Designing a minibinder against an Acidithiobacillus SmpA/OmlA protein

A loop tryptophan, with a proline beside it, is the landmark of the binding site on the lipoprotein SmpA/OmlA domain-containing protein from Acidithiobacillus ferrooxidans. A 68-residue minibinder was varied against this site, with each trial made on the best design so far, called the reference. All structures and binding changes described here were predicted by computer, and none was measured.

Target sequence: MRKLIFVLSCWWAGAAGAATAPLSLFGVPLEHATRAQVEGAMDKAGLTPVQVGKKFWYDIYRVHGQLPGASQLMVGYTKNNRFAVARYVFPSFMDTGQVTKIIDMVKDKYGPPSSQTGMTGLGMVTATWREPGGMEIRVVRGWPATTTTLSLLNPSMDARMKAQIAAEKAHKLDDQARADSNAF

Starting binder: DDDDDDEFLSAEVREIRKRAALRAARMFKEYLDNGGDSPIFKKNPADLVYVIQVILSSKYPEEILKIL

The two are predicted to dock like this:
């Protein structure tokens, strides 16, 4: 029974297609992606930079026709220039059904979500794909949000980046307190 | 959960969200001015609930009050 289920899962994975492919952004596999690799792919894709470079925790791009309905892509990296998160913002205002269309688009490429909560049209909707290498895709429409988000994440790198941001913020506050005390 | 990242939202995303909140306020004012009988909300009554909740949760209460 276990061997038959395993064989059927492999057979269905082939039929489903996208479940075996690594999570990628414009052709760059994201699990071990460096900042340079991802920034290069954004440039080749023709995204318009708003802010880009190592001095920023997040690169920000305007999205035109590369992903219909998206207005912005934000890409976050760890201090060591490892990919952490890419987040698309879809303005939707009161189009509460937009989230379903975005979930369907992700399904076409990566198969059905690992989990989905919420009811389209009323309340928060969240869909999550758990992908190889511990990678995740999340589609979220908060309530009463006026945007929907599609996130491609490395959760361990995202947690690391957020810890590094918090540490930098704490260090800057401590330095400011020390500087203020020295002013008199 | 996206609210936890508010400090890193771009100015453009913040403006999109602000404009959406002000649009919700204008729709609700039209609804009120028409005696609570606007065709905008008849197709999907949940849209009125949504608009009210956008207004009530908004980070732009002063601008919304100028509209209402």
């Amino acid at each position: 029974m276990r061997k038959l289920i395993f064989v059927l899962s492999c057979w269905w994975a082939g039929a489903a297609g996208a479940a075996t492919a690594p999570l990628s952004l414009f052709g760059v596999p994201l699990e071990h992606a460096t900042r340079a690799q991802v920034e290069g792919a954004m440039d080749k894709a023709g995204l318009t930079p708003v802010q880009v470079g190592k001095k920023f925790w997040y690169d920000i791009y305007r999205v035109h026709g590369q992903l219909p309905g998206a207005s912005q892509l934000m890409v976050g990296y760890t201090k060591n220039n490892r990919f952490a998160v890419a987040r698309y913002v879809f303005p939707s205002f009161m189009d509460t059904g937009q989230v379903t269309k975005i979930i369907d688009m992700v399904k076409d490429k990566y198969g059905p979500p690992s989990s989905q909560t919420g009811m389209t049209g009323l309340g928060m909707v969240t869909a999550t794909w758990r992908e190889p290498g511990g990678m995740e895709i999340r589609v979220v429409r908060g309530w009463p949000a006026t945007t929907t988000t599609l996130s491609l994440l490395n959760p361990s790198m995202d947690a690391r980046m957020k810890a590094q941001i918090a540490a930098e913020k704490a260090h800057k506050l401590d330095d400011q307190a020390r500087a203020d005390s020295n002013a008199f | 959960d996206d609210d936890d990242d508010d400090e890193f939202l771009s100015a453009e995303v913040r403006e999109i969200r602000k404009r959406a909140a002000l649009r919700a306020a204008r729709m609700f004012k039209e609804y009120l001015d028409n005696g609570g009988d606007s065709p905008i909300f008849k197709k999907n009554p949940a849209d009125l609930v949504y608009v009210i909740q956008v207004i009530l949760s908004s980070k732009y209460p002063e601008e919304i009050l100028k509209i209402l």

In the starting model, the binder's opening loop and the beginning of helix 1 lay against the target's strands. The rest of helix 1, together with helix 3, met the target loops carrying Phe93, Met94, Trp143 and Pro144. All mutations below were made in the binder.

In trial 1, the A46L mutation was predicted to preserve binding. Binder Ala46, in helix 3, only grazed target Gly121, and the larger leucine found no lasting partner. Binder Tyr50 picked up a contact with target Thr96, without evident benefit, and the starting design remained the reference.

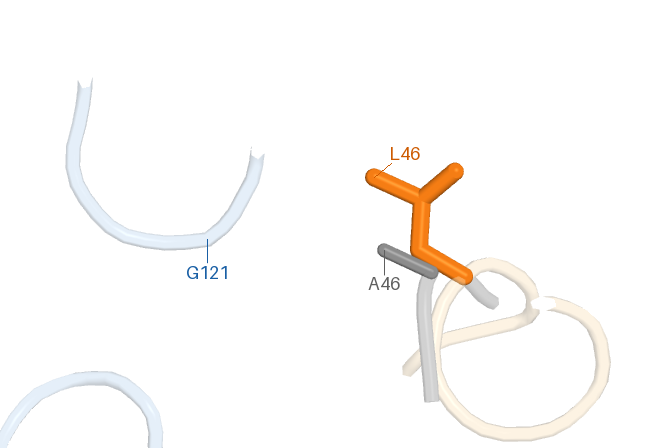
A46L near target Gly121, with the old side chain in gray, the new one in orange and the target in blue. Dashes in these pictures mark polar contacts in a single prediction; the text follows the consensus of the predictions, so the two can differ.

In trial 2, V54P sharply lowered the computed affinity. Binder Val54 had rested against target Pro144 and Thr146, and the variant could not be placed reliably on the target. Proline lacks the amide hydrogen needed for helical hydrogen bonding, so it probably disturbed helix 3 as well as this contact.

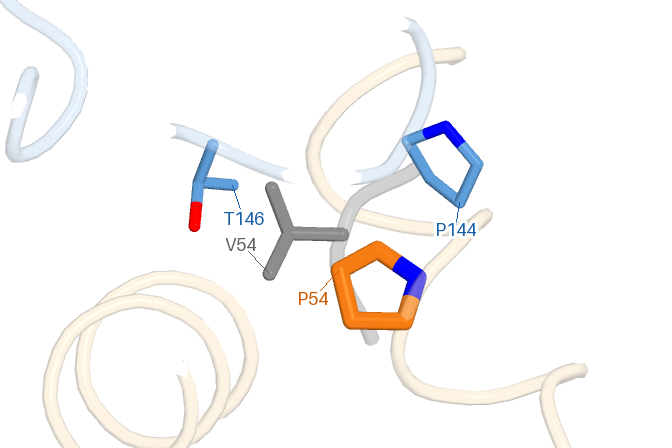
V54P beside target Pro144 and Thr146.

Trial 3 examined E12R/V13A/Q53V, and the prediction was a large loss of binding. Binder Glu12 had formed a salt bridge with target Arg62, binder Val13 had touched target Gln72 and Val89, and binder Gln53 had hydrogen bonded to target Trp143. No convincing complex emerged. Repulsion between the arginines is plausible, but the three mutations cannot be judged separately.

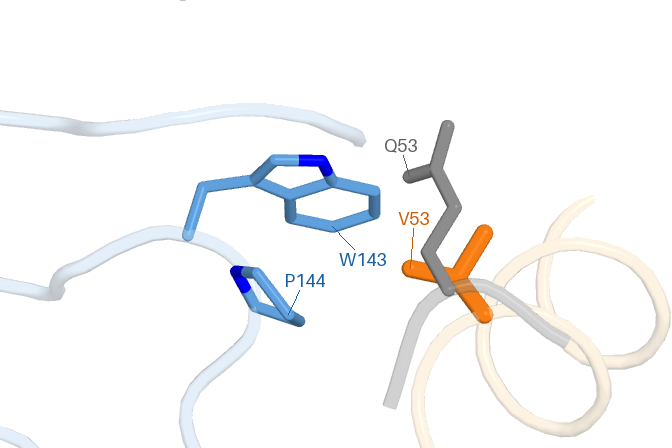
Q53V beside target Trp143 and Pro144.

In trial 4, the modelled grip of F8V/A20F/V54S was far looser than the reference's. Binder Phe8 had lain against target Tyr58 and Ile165, and binder Ala20 against target Phe93 and Thr146. The variant's position was uncertain. A ring at position 20 may have crowded the target loops, while serine at 54 may have weakened the nonpolar contact with target Pro144.

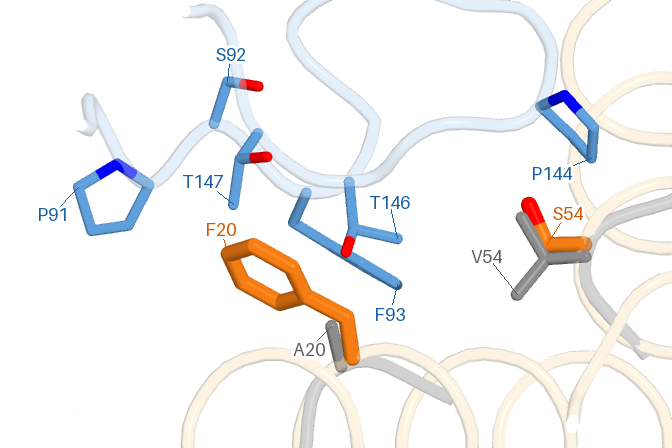
A20F and V54S laid onto the reference pose, near target Phe93, Pro144 and Thr146.

Introduced in trial 5, E12M loosened predicted binding. Methionine still lay along target Arg62 but could not replace the glutamate's salt bridge. The binder also shifted, and its Arg17 lost a hydrogen bond to target Thr147. This suggests that position 12 contributed through its charge as well as its shape.

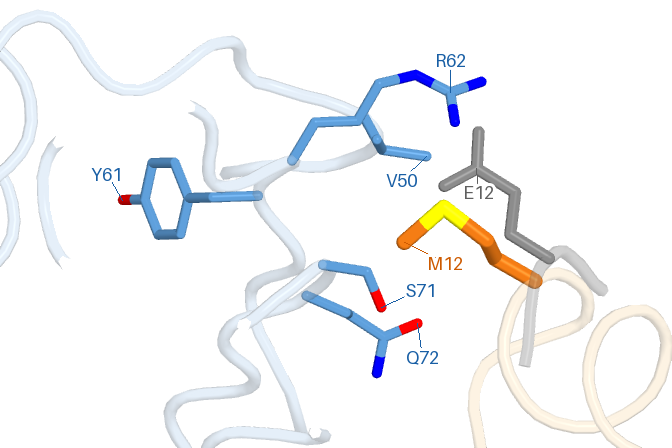
E12M near target Val50, Arg62 and Gln72.

In trial 6, E7F/A20M/Y50D greatly reduced affinity in silico, leaving no dependable bound arrangement. Binder Tyr50 had nestled among target Phe93, Met94, Trp143, Pro144 and Ala145, hydrogen bonding to the target's backbone and its Arg141. A short, charged aspartate seems a poor substitute. However, the variant also enlarged position 20 and removed binder Glu7, the salt-bridge partner of target Lys169, so the cause was not isolated.

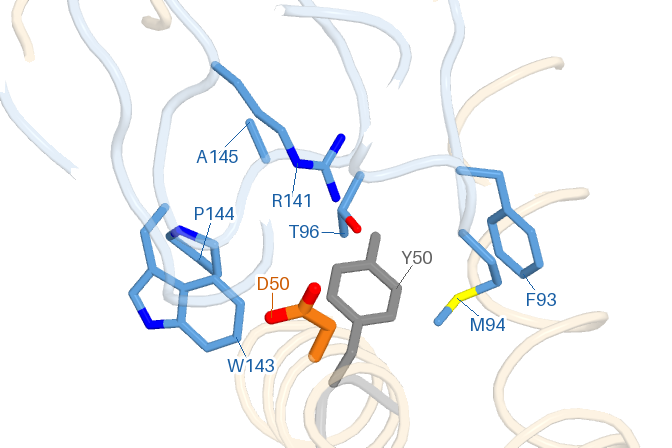
Y50D among target Phe93, Met94, Arg141, Trp143 and Pro144.

Trial 7 tested A20N, and predicted binding was level with the reference. Asparagine kept alanine's contacts and added hydrogen bonds to the side chain and backbone of target Thr146. The binder shifted, though: its Val13 left target Gln72, and its Tyr50 lost a hydrogen bond to the backbone of target Ala145. Gains and losses may have cancelled, and the mutation was not kept.

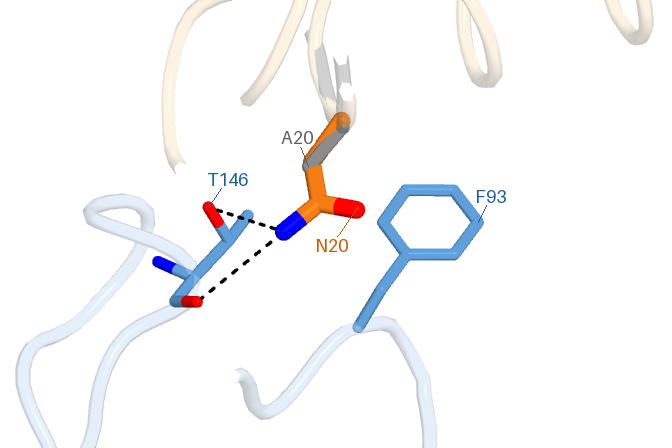
A20N beside target Phe93 and Thr146.

In trial 8, the A20K variant's predicted hold was far weaker. With lysine in place of the alanine that had faced target Phe93 and Thr146, no trustworthy placement was found. Since asparagine had been tolerated, this spot probably accepts polarity but not a long, charged side chain.

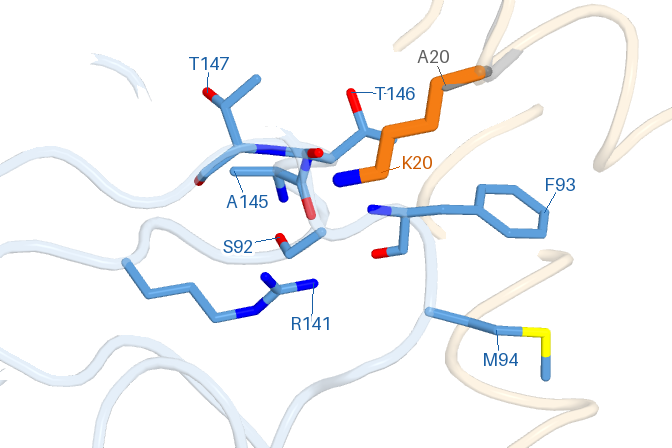
A20K laid onto the reference pose, near target Phe93, Met94, Arg141 and Thr146.

Built into the reference in trial 9, R14K tightened predicted binding. Neither arginine nor lysine at this helix 1 position made a persistent contact with the target, so the contacts do not explain the gain. The variant became the new reference.

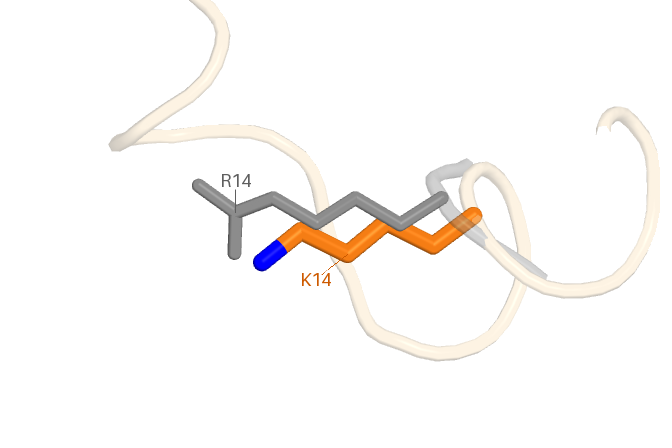
R14K, with no target residue close enough to be drawn.

In trial 10, A20S/D47Y/Q53G raised the computed affinity. Binder Ser20 stayed against target Thr146 and exchanged target Phe93 for Met94. In helix 3, binder Asp47 had leaned on target Met94, whereas tyrosine hydrogen bonded to that residue's backbone and reached target Thr96. Glycine at 53 gave up the hydrogen bond to target Trp143 and only brushed Pro144.

The binder's opening loop changed partners too. Its Phe8 and Ser10 gained backbone hydrogen bonds to target Gln72, and Phe8 met target Met74, while the salt bridge to target Lys169 and packing against target Ile165 and Ile60 were lost. The binder may have settled better overall, but no single mutation can take the credit. All three were carried forward.

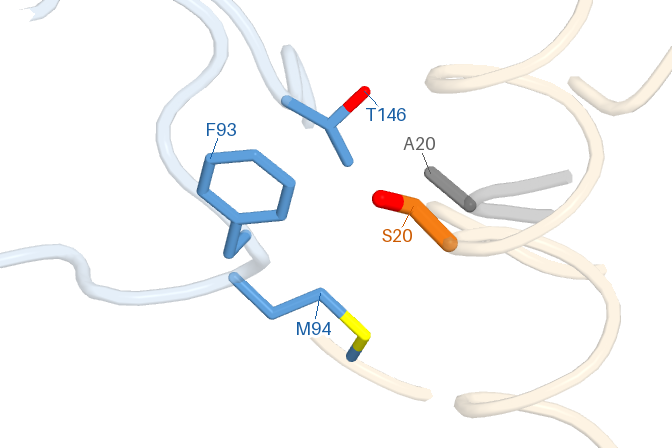
A20S beside target Phe93, Met94 and Thr146.

For F8M/L9E/V49L in trial 11, the computed result was parity with the reference, which was retained. Binder Met8 reproduced phenylalanine's contacts with target Tyr58, Met74 and Gln72. Binder positions 9 and 49 only skimmed the target before and after, which may explain their tolerance.

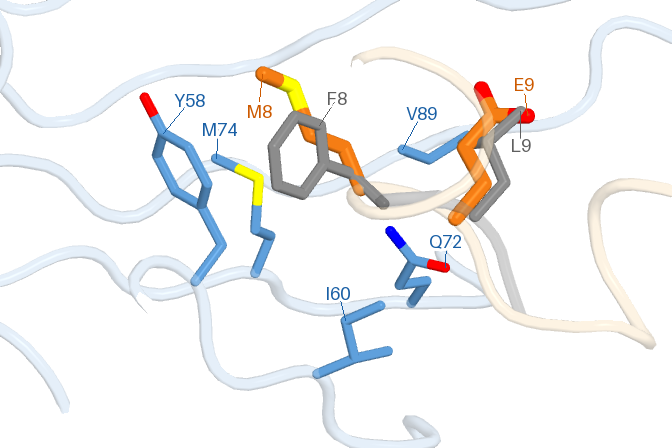
F8M and L9E near target Tyr58, Ile60, Gln72 and Met74.

In trial 12, the expected grip of R23L was much looser. Binder Arg23, in helix 1, had lain against target Met94 and hydrogen bonded to the backbone of target Phe93. Leucine kept the packing, but its side chain cannot donate a hydrogen bond, which points to that bond as the important loss.

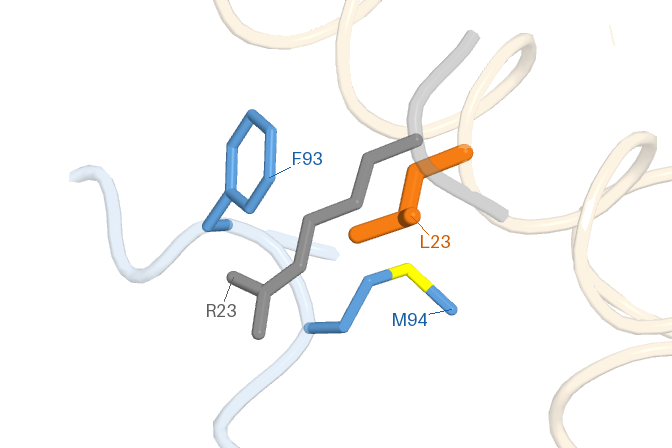
R23L beside target Phe93 and Met94.

Placed in the reference in trial 13, A46V greatly weakened modelled binding. Binder Ala46 by now rested on target Leu122, and valine additionally reached target Trp143. Yet binder Arg23 lost its hold on target Phe93 and Met94, and binder Ser20 moved from Met94 to Phe93. Leucine had been neutral here in the starting design, so size alone is an unlikely explanation. The rearranged interface may have left less room, or valine's branching near the backbone may have suited the helix poorly.

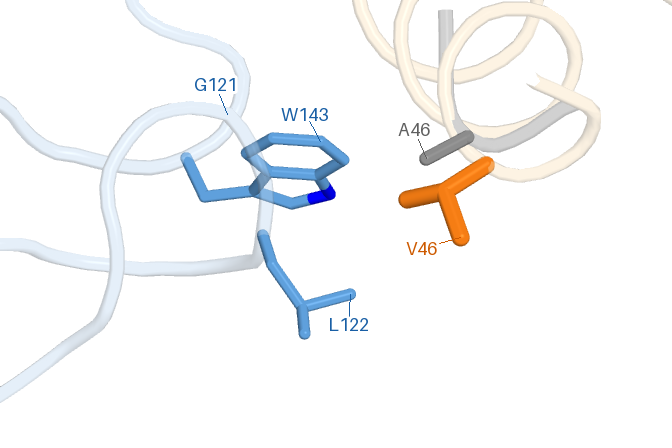
A46V near target Gly121, Leu122 and Trp143.

In trial 14, E7K/R17H/A24V lowered predicted affinity steeply. Binder positions 7 and 17 had little contact with the target before or after. Valine at 24 added target Phe93 to alanine's contact with Met94, but binder Ile16 lost Phe93, and binder Phe8 lost target Met74 and Gln72. Extra bulk may have displaced helix 1, although the two charge changes could also have mattered.

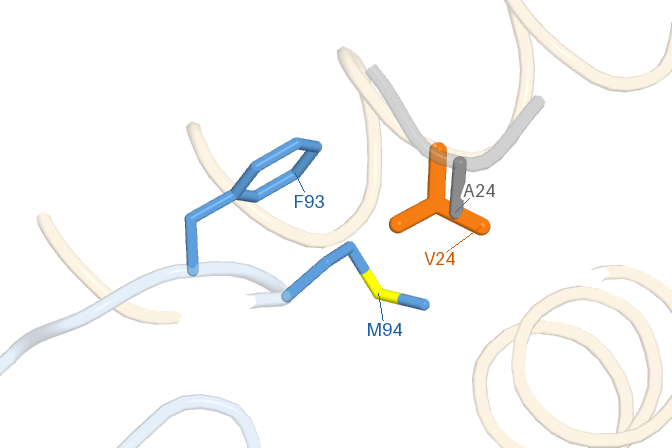
A24V beside target Phe93 and Met94.

Trial 15 examined F8V alone, and predicted binding matched the reference, which stayed in place. Valine kept the packing against target Tyr58 and Met74 and the backbone hydrogen bond to target Gln72. An aromatic ring thus seemed unnecessary. This also casts suspicion on the other two mutations of trial 4, although the reference was different then.

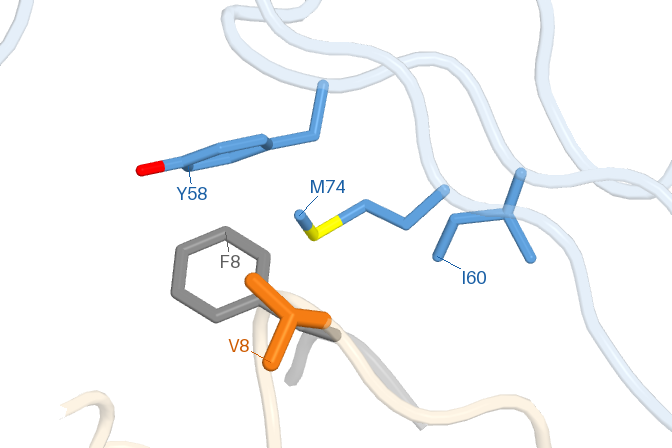
F8V near target Tyr58, Ile60 and Met74.

The best design overall came from trial 10. It carried R14K/A20S/D47Y/Q53G and was predicted to bind far better than the start, with a confidently modelled interface.

Final binder: DDDDDDEFLSAEVKEIRKRSALRAARMFKEYLDNGGDSPIFKKNPAYLVYVIGVILSSKYPEEILKIL

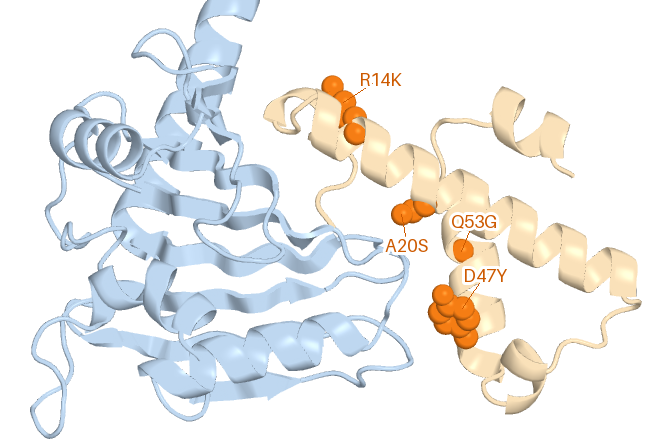
The final complex, with the target in pale blue, the binder in pale orange and the side chains that differ from the start as orange spheres.

Along the target's strands, the predictions favor an acidic binder residue at 12 to pair with target Arg62, and a nonpolar one at 8, where phenylalanine, methionine and valine all served. At the target's loops, they favor binder Arg23 for its hydrogen bond to the backbone of target Phe93, and a compact residue at 20, such as serine, alanine or asparagine. Binder Tyr50 and Val54 covered the patch around target Pro144, while binder Val13 and Ile16 added packing from helix 1. Tyrosine at 47 and glycine at 53 were favored only together with serine at 20, and lysine at 14 helped for no visible reason.

The predictions argue against proline at 54, a long side chain at 20, and nonpolar replacements at 12 or 23. They also favor keeping alanine at 46 and, less certainly, at 24, where valine added a local contact in variants that lost others across the interface.